User: The target is Group-specific protein.

Target sequence: MNAIHSTTISYNETPTITQIHHFYALMTTFQANLFISKHGTLTSIKNLSTLVSFFLTVKKRDLVLFIFEGIDAKRALRTLFPS

Starting nanobody, numbered sequentially like the target: QVQLVESGGGSVQAGGSLRLSCVASGDISSLYAIGWFRQAPGKEREGVAALTGPLRNTYYADSVKGRFTVSLDNAKNTVYLQMNSLKPEDTALYYCAAARRPSGRPGDPNAYAYWGQGTQVTVSA

In silico complex, binder last:
């Protein structure tokens, strides 16, 4: 356990269910834990249903913080949020 | 195999606007990245704007930030490039490009495996 990497994203529209499934499927290929926060409340993402539920509550212009923790944290961030 | 067909190119005077469209075969939501590149005569192909990653992070080249907007209509399986405040230096052949898998940086042409034929944009002074 050696790294924490994070990014903040603002959403104009809620991601589609297909996009959320794609994100989760790709996320599970990394040795990293995912935590997501909005409005200061941190949620550990351990399964797809938690991720879907989180995104259903995201409103236009919400700032969402994604935190990756683990050996693959940097690689996960770069792959899931390429820039 | 992903097929990409661009449209919406044309001639416009500086300061004008154009919207490019790219219709994809297959489900566009299953692509890792889709976006726009351009190539002016005698220049290398360069990234313009893209939607990348499963949650569609946006990429813009510095030269187009604030003027161009990339967007997606999943129902129409179409990606758009809204180009505002056009300048003569925006004159180029514009290509739609896509990647199925993570393969590189959003603005790097080598990161994209599928390409359209291009649509010409000409901006006159």
């Amino acid at each position: 356990m050696n790294a924490i990497h994070s990014t903040t994203i603002s959403y104009n529209e809620t991601p589609t269910i297909t996009q959320i499934h794609h994100f989760y499927a790709l996320m599970t290929t990394f040795q990293a834990n995912l935590f997501i926060s909005k409005h200061g409340t941190l949620t550990s993402i351990k399964n797809l249903s938690t991720l879907v539920s989180f995104f259903l509550t995201v409103k236009k212009r919400d700032l969402v913080l994604f935190i990756f923790e683990g050996i693959d944290a940097k690689r996960a961030l770069r792959t899931l949020f390429p820039s | 195999q992903v097929q990409l067909v661009e449209s919406g190119g044309g001639s416009v005077q500086a300061g004008g606007s154009l919207r490019l469209s790219c219709v994809a075969s297959g489900d566009i939501s299953s692509l890792y990245a889709i976006g726009w590149f351009r190539q002016a005569p005698g220049k290398e192909r360069e990234g313009v704007a893209a939607l990348t990653g499963p949650l569609r992070n946006t990429y813009y080249a510095d030269s187009v930030k604030g003027r161009f907007t990339v967007s997606l209509d999943n129902a129409k399986n179409t990606v758009y490039l809204q180009m505002n405040s056009l300048k003569p230096e925006d004159t180029a052949l514009y290509y739609c490009a896509a990647a199925r898998r993570p393969s590189g940086r959003p603005g790097d042409p080598n990161a994209y495996a599928y390409w359209g034929q291009g649509t010409q944009v000409t901006v006159s002074a």

Reply: Every structure and every effect on binding here is predicted by computation, not measured.

User: True or false: S29->N with T52->E would boost the nanobody's affinity.

Reply: False; predicted affinity drops sharply. In the parent, CDR1's S29 rests on target T18, while CDR2's T52 touches target P82 and hydrogen-bonds to its backbone. The mutant has no reliable pose. A longer, charged glutamate may suit P82 poorly, but either mutation could be responsible.

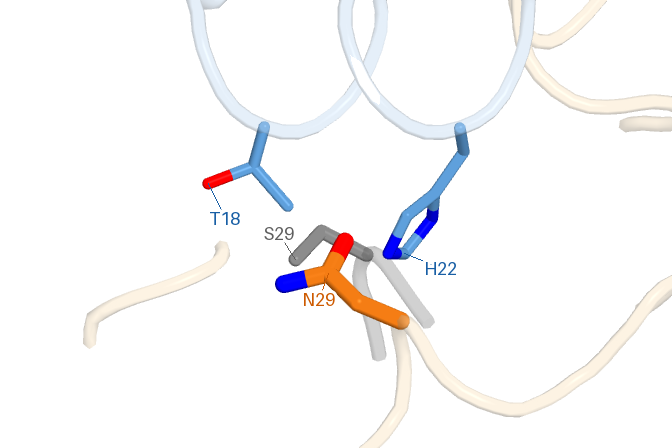
S29->N near target T18 and H22, with the old side chain gray, the new one orange and target residues blue. Only one of the repeated predictions is pictured each time, with dashes for its possible hydrogen bonds; the text follows the consensus of the predictions, so the two can differ.

User: How would P54->R with R56->H change engagement?

Reply: Modelled engagement weakens greatly, leaving no trustworthy pose. In CDR2, R56 only grazes target Q19, but P54 nestles against the target's helical H22, F23, L26 and L80. Arginine probably brings too much length and charge to that largely nonpolar patch.

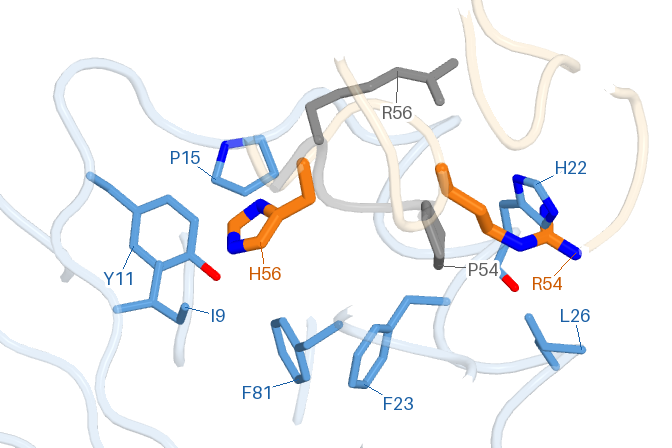
P54->R and R56->H laid onto the parent's pose, near target H22, F23 and L26.

User: Sort L31->I with P54->L: stronger binder, weaker binder or no change?

Reply: A much weaker binder, by prediction, with no dependable pose. CDR1's L31 merely brushes target H22. Leucine keeps position 54 nonpolar, so proline's compact, rigid ring may be what matters, though L31->I could contribute.

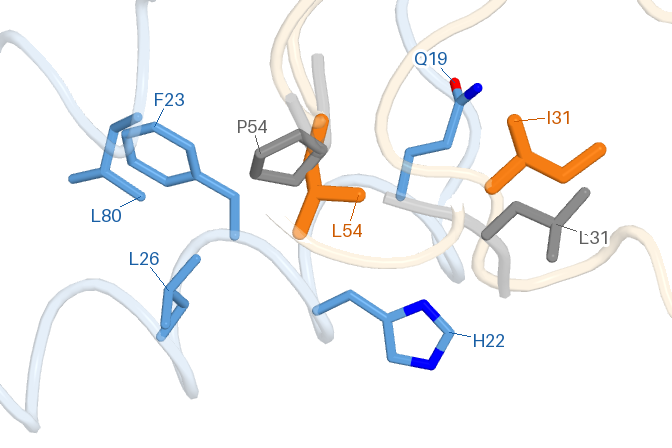
P54->L and L31->I near target H22, F23, L26 and L80.

User: True or false: L55->M would raise affinity.

Reply: False; computed affinity goes down. CDR2's L55 sits among target P15, Q19, F23, F55, F66 and F81. Methionine gains target I20 but loses Q19 and F66. Its flexible chain may fit this aromatic pocket less snugly.

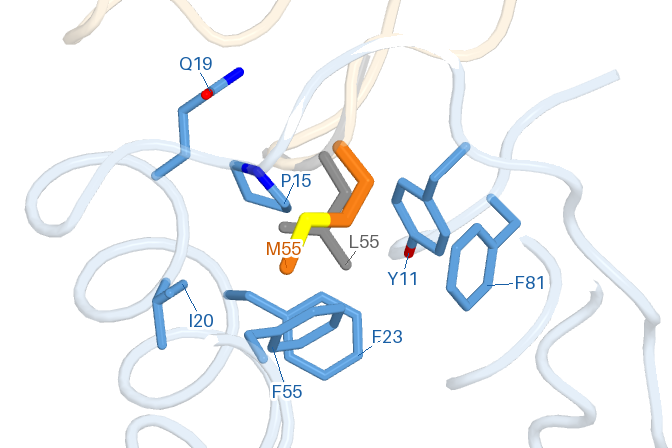
L55->M among target P15, I20, F23, F55 and F81.

User: What would L31->D with G53->M do to engagement?

Reply: It is predicted to weaken severely, and the pose becomes uncertain. Binder L31 skims target H22, and CDR2's G53 skims target L80 and P82. Methionine could crowd a spot that glycine fits, but the new charge at 31 is also suspect.

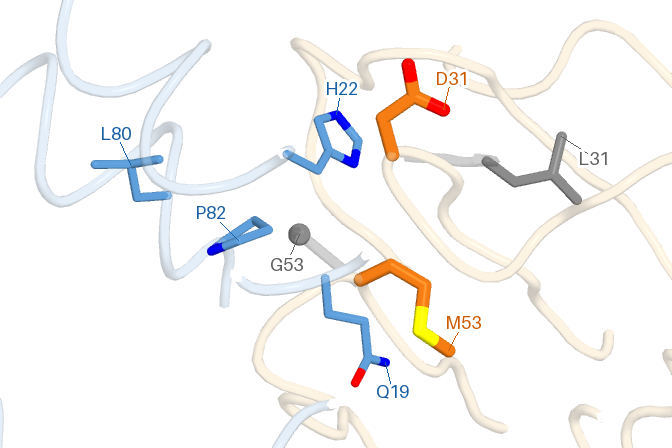
L31->D and G53->M laid onto the parent's pose, near target H22, L80 and P82.

User: Is R56->F with P102->L stronger, weaker or unchanged?

Reply: Weaker, in the prediction. Binder F56 only grazes target Q19, as arginine did. CDR3's P102 rested on target T79, whereas leucine finds no lasting contact. Binder N57 also loses its hydrogen bond to the target's P82 backbone. Phenylalanine apparently offers nothing to offset these losses.

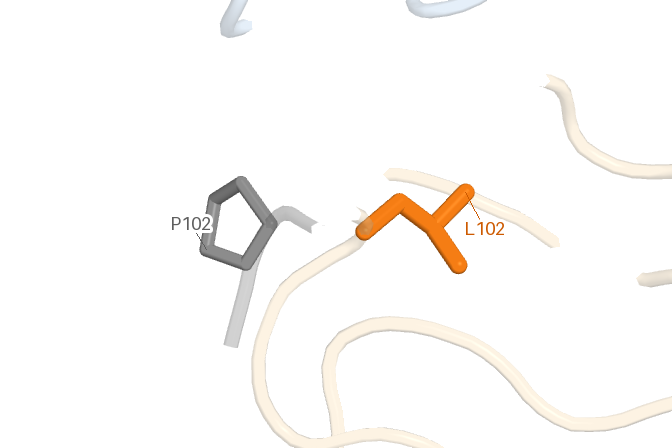
P102->L with the old binder laid onto the new pose, and no target residue close enough to draw.

User: True or false: L55->F with R56->H would boost affinity.

Reply: True, predicted affinity goes up, and this mutant becomes the parent. Binder F55 keeps leucine's partners and adds target I20, while H56 still just brushes Q19. Binder Y32 shifts its packing from target P82 to T79, and binder T52 and N57 lose their hydrogen bonds to P82. A ring filling the aromatic pocket may outweigh that, though neither mutation is isolated.

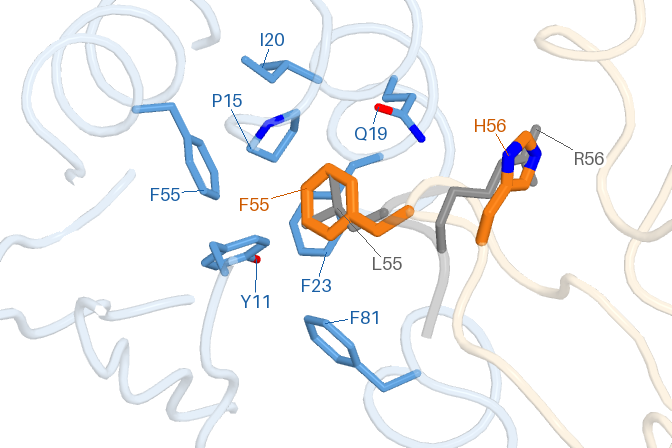
L55->F and R56->H near target Q19, I20, F23, F55 and F81.

User: How would Y32->M change engagement?

Reply: Predicted engagement falls steeply, with no credible pose. CDR1's Y32 lies against target L26 and T79 and hydrogen-bonds to the T79 backbone. Methionine has neither the ring nor the hydroxyl that probably anchor it there.

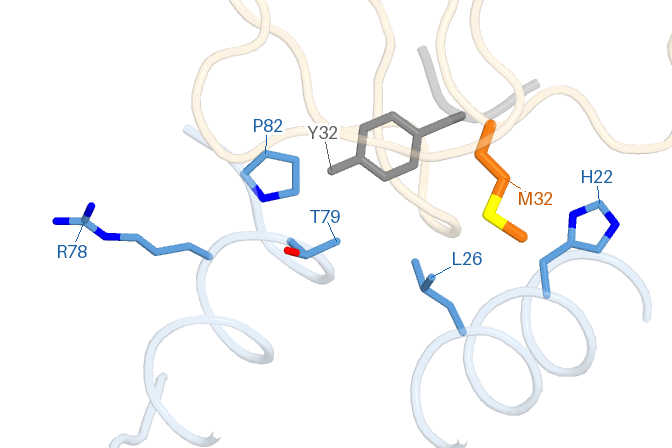
Y32->M near target L26, T79 and P82.

User: Which bin for F55->E with P102->L: stronger, weaker or no change?

Reply: Far weaker, as modelled, and no pose is reliable. Binder F55 occupies the hydrophobic pocket, and P102 now touches target L26 as well as T79. Burying a carboxylate among phenylalanines should be costly, but losing the proline may hurt too.

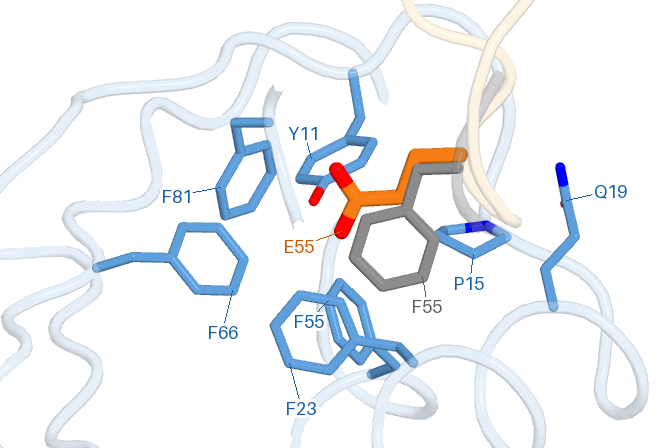
F55->E laid onto the parent's pose, among target F23, F55, F66 and F81.

User: True or false: T52->D with F55->L would improve affinity.

Reply: False; expected affinity plunges, and the pose is unresolved. Binder T52 rested on target P82, and binder F55 filled the pocket. Leucine held that pocket in the starting design, so suspicion falls on aspartate's charge beside the nonpolar proline.

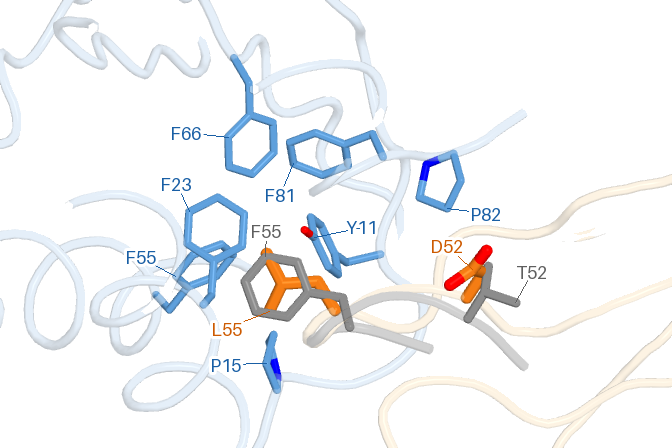
F55->L and T52->D near target F23, F81 and P82.

User: How would P102->L alone affect engagement?

Reply: It weakens drastically in the prediction, leaving no convincing pose. This isolates binder P102, which leans on target L26 and T79. Leucine is also nonpolar, so proline probably contributes fit or loop rigidity.

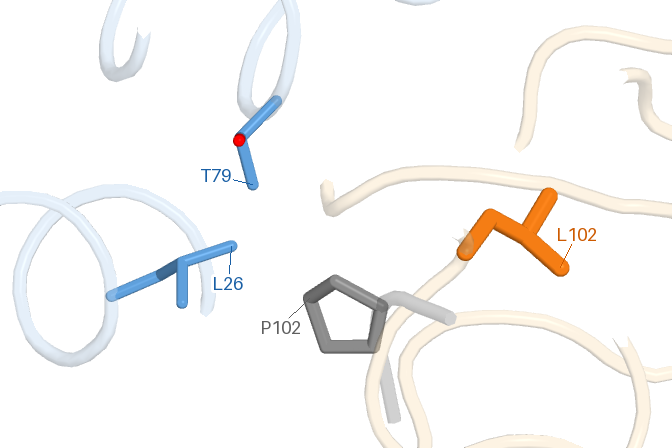
P102->L beside target L26 and T79.

User: Sort T52->Y with G53->W: stronger, weaker or no change?

Reply: Much weaker, by computation, without a dependable pose. Binder T52 touches target P82, and G53 skims T79, L80 and P82. Two bulky rings likely cannot fit where the loop runs so close to the target.

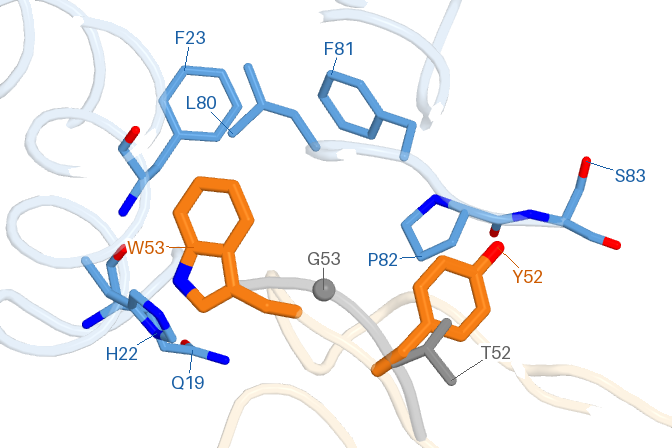
G53->W and T52->Y laid onto the parent's pose, near target L80, F81 and P82.

User: True or false: S29->L would boost affinity.

Reply: True, modelled affinity rises, and this is the new parent. Serine touched only target T18, while leucine spans T16, T18 and Q19. The larger nonpolar side chain plausibly covers more surface where the target's loop meets its helix.

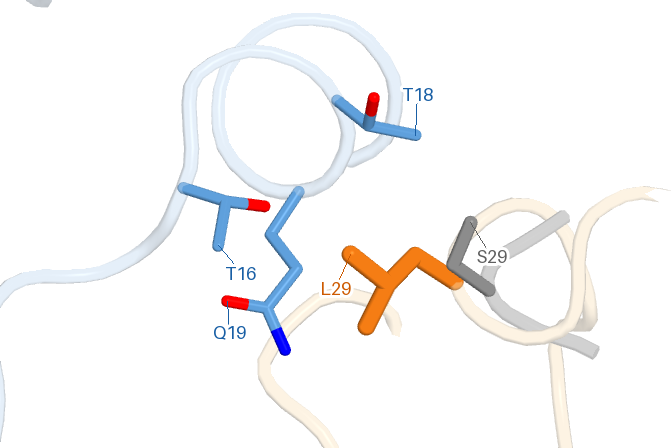
S29->L beside target T16, T18 and Q19.

User: What would T52->I do to engagement?

Reply: It weakens predicted engagement. Isoleucine still touches target P82, and binder N57 regains its hydrogen bond there. However, binder F55 loses target F66, binder P106 loses target S83, and binder H56 loses a hydrogen bond to target Q19 that this parent has. The extra bulk may nudge the interface out of place.

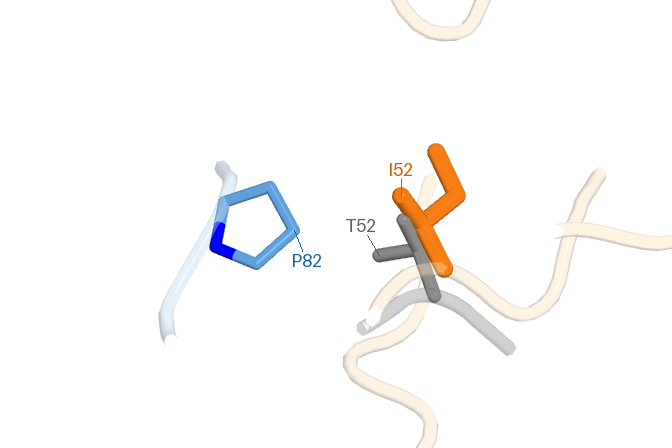
T52->I beside target P82.

User: Is L29->S with R101->G stronger, weaker or unchanged?

Reply: Weaker, as predicted. Binder position 29 gives up target T16 and Q19, keeping only T18. CDR3's position 101 has no stable contact either way. This agrees with leucine's earlier benefit, though glycine could also loosen CDR3.

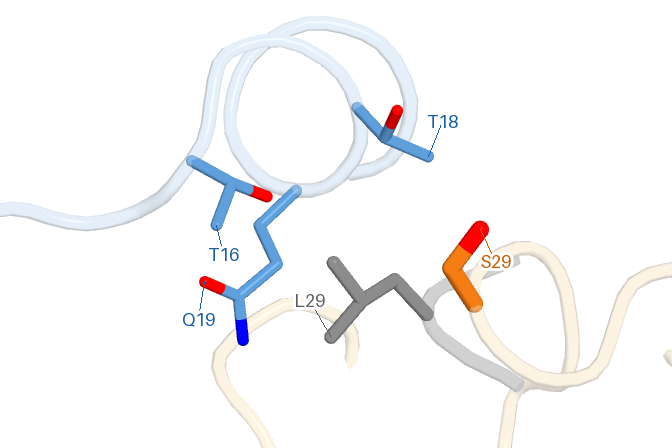
L29->S beside target T16, T18 and Q19.

User: True or false: D27->E with F55->L would raise affinity.

Reply: True, computed affinity goes up, making this the parent. CDR1's D27 grazed target T18, while glutamate has no steady partner. Binder L55 keeps target P15, Q19, F23 and F81 but sheds Y11, I20, F55 and F66. Binder L29 loses target T16 yet gains a backbone hydrogen bond to H22, and binder Y32 leaves target L26. That bond may help, but the contacts do not readily explain the gain.

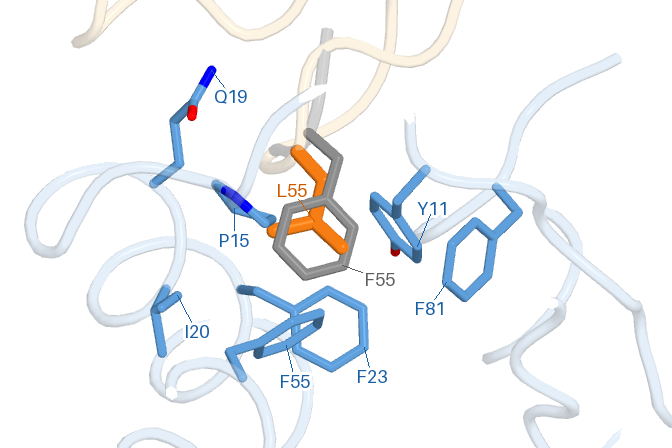
F55->L among target P15, Q19, F23 and F81.

User: How would H56->N change engagement?

Reply: Modelled engagement weakens markedly. Binder H56 hydrogen-bonds to target Q19, which asparagine only brushes, perhaps because it is shorter. Binder L29 also loses its backbone bond to target H22, although Y32 regains target L26.

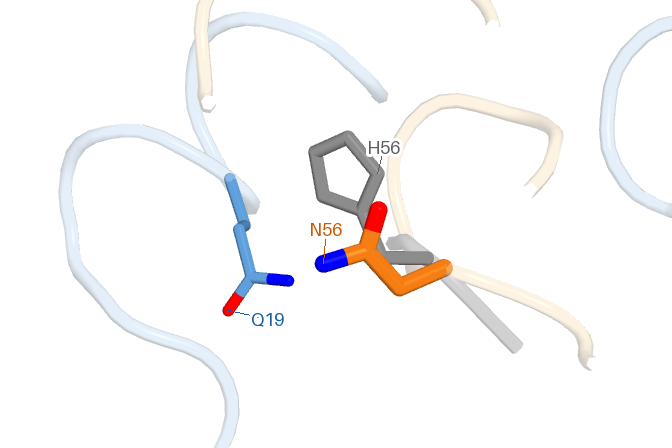
H56->N beside target Q19.

User: Which design comes out best?

Reply: The one carrying D27->E, S29->L and R56->H, with position 55 back at leucine. Its interface is confidently modelled, and it is predicted to bind far better than the start.

Its sequence: QVQLVESGGGSVQAGGSLRLSCVASGEILSLYAIGWFRQAPGKEREGVAALTGPLHNTYYADSVKGRFTVSLDNAKNTVYLQMNSLKPEDTALYYCAAARRPSGRPGDPNAYAYWGQGTQVTVSA

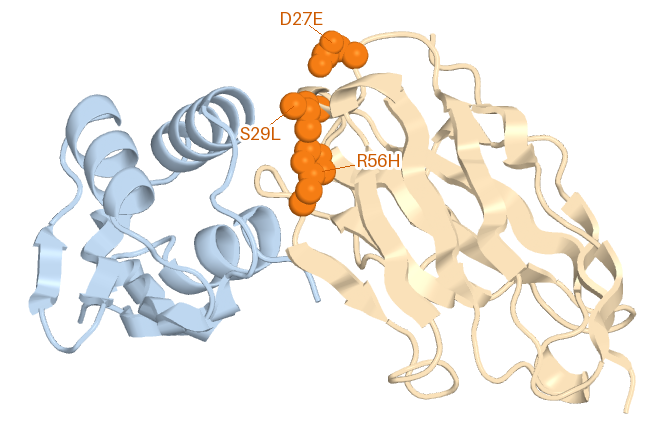
The final complex, with the target pale blue, the binder pale orange and side chains that differ from the start as orange spheres.

User: What does this target want from a binder?

Reply: The predictions favor a nonpolar CDR2 core: proline at 54 against target H22, F23, L26 and L80, and leucine or phenylalanine at 55 by target F23 and F81. Around it, they favor binder L29 on target T18 and Q19, binder Y32 bonded to the target's T79 backbone, and binder H56 bonded to target Q19. CDR3 does best keeping P102 on target L26 and T79, while its P106, never varied, covers target P82 and S83.

Binder T52 and G53 appear best left small. The single mutations to avoid are Y32->M, T52->I, L55->M, H56->N and P102->L. Charge at 52, 54 or 55 and bulk at 53 also look unfavorable, though that evidence comes only from paired mutations.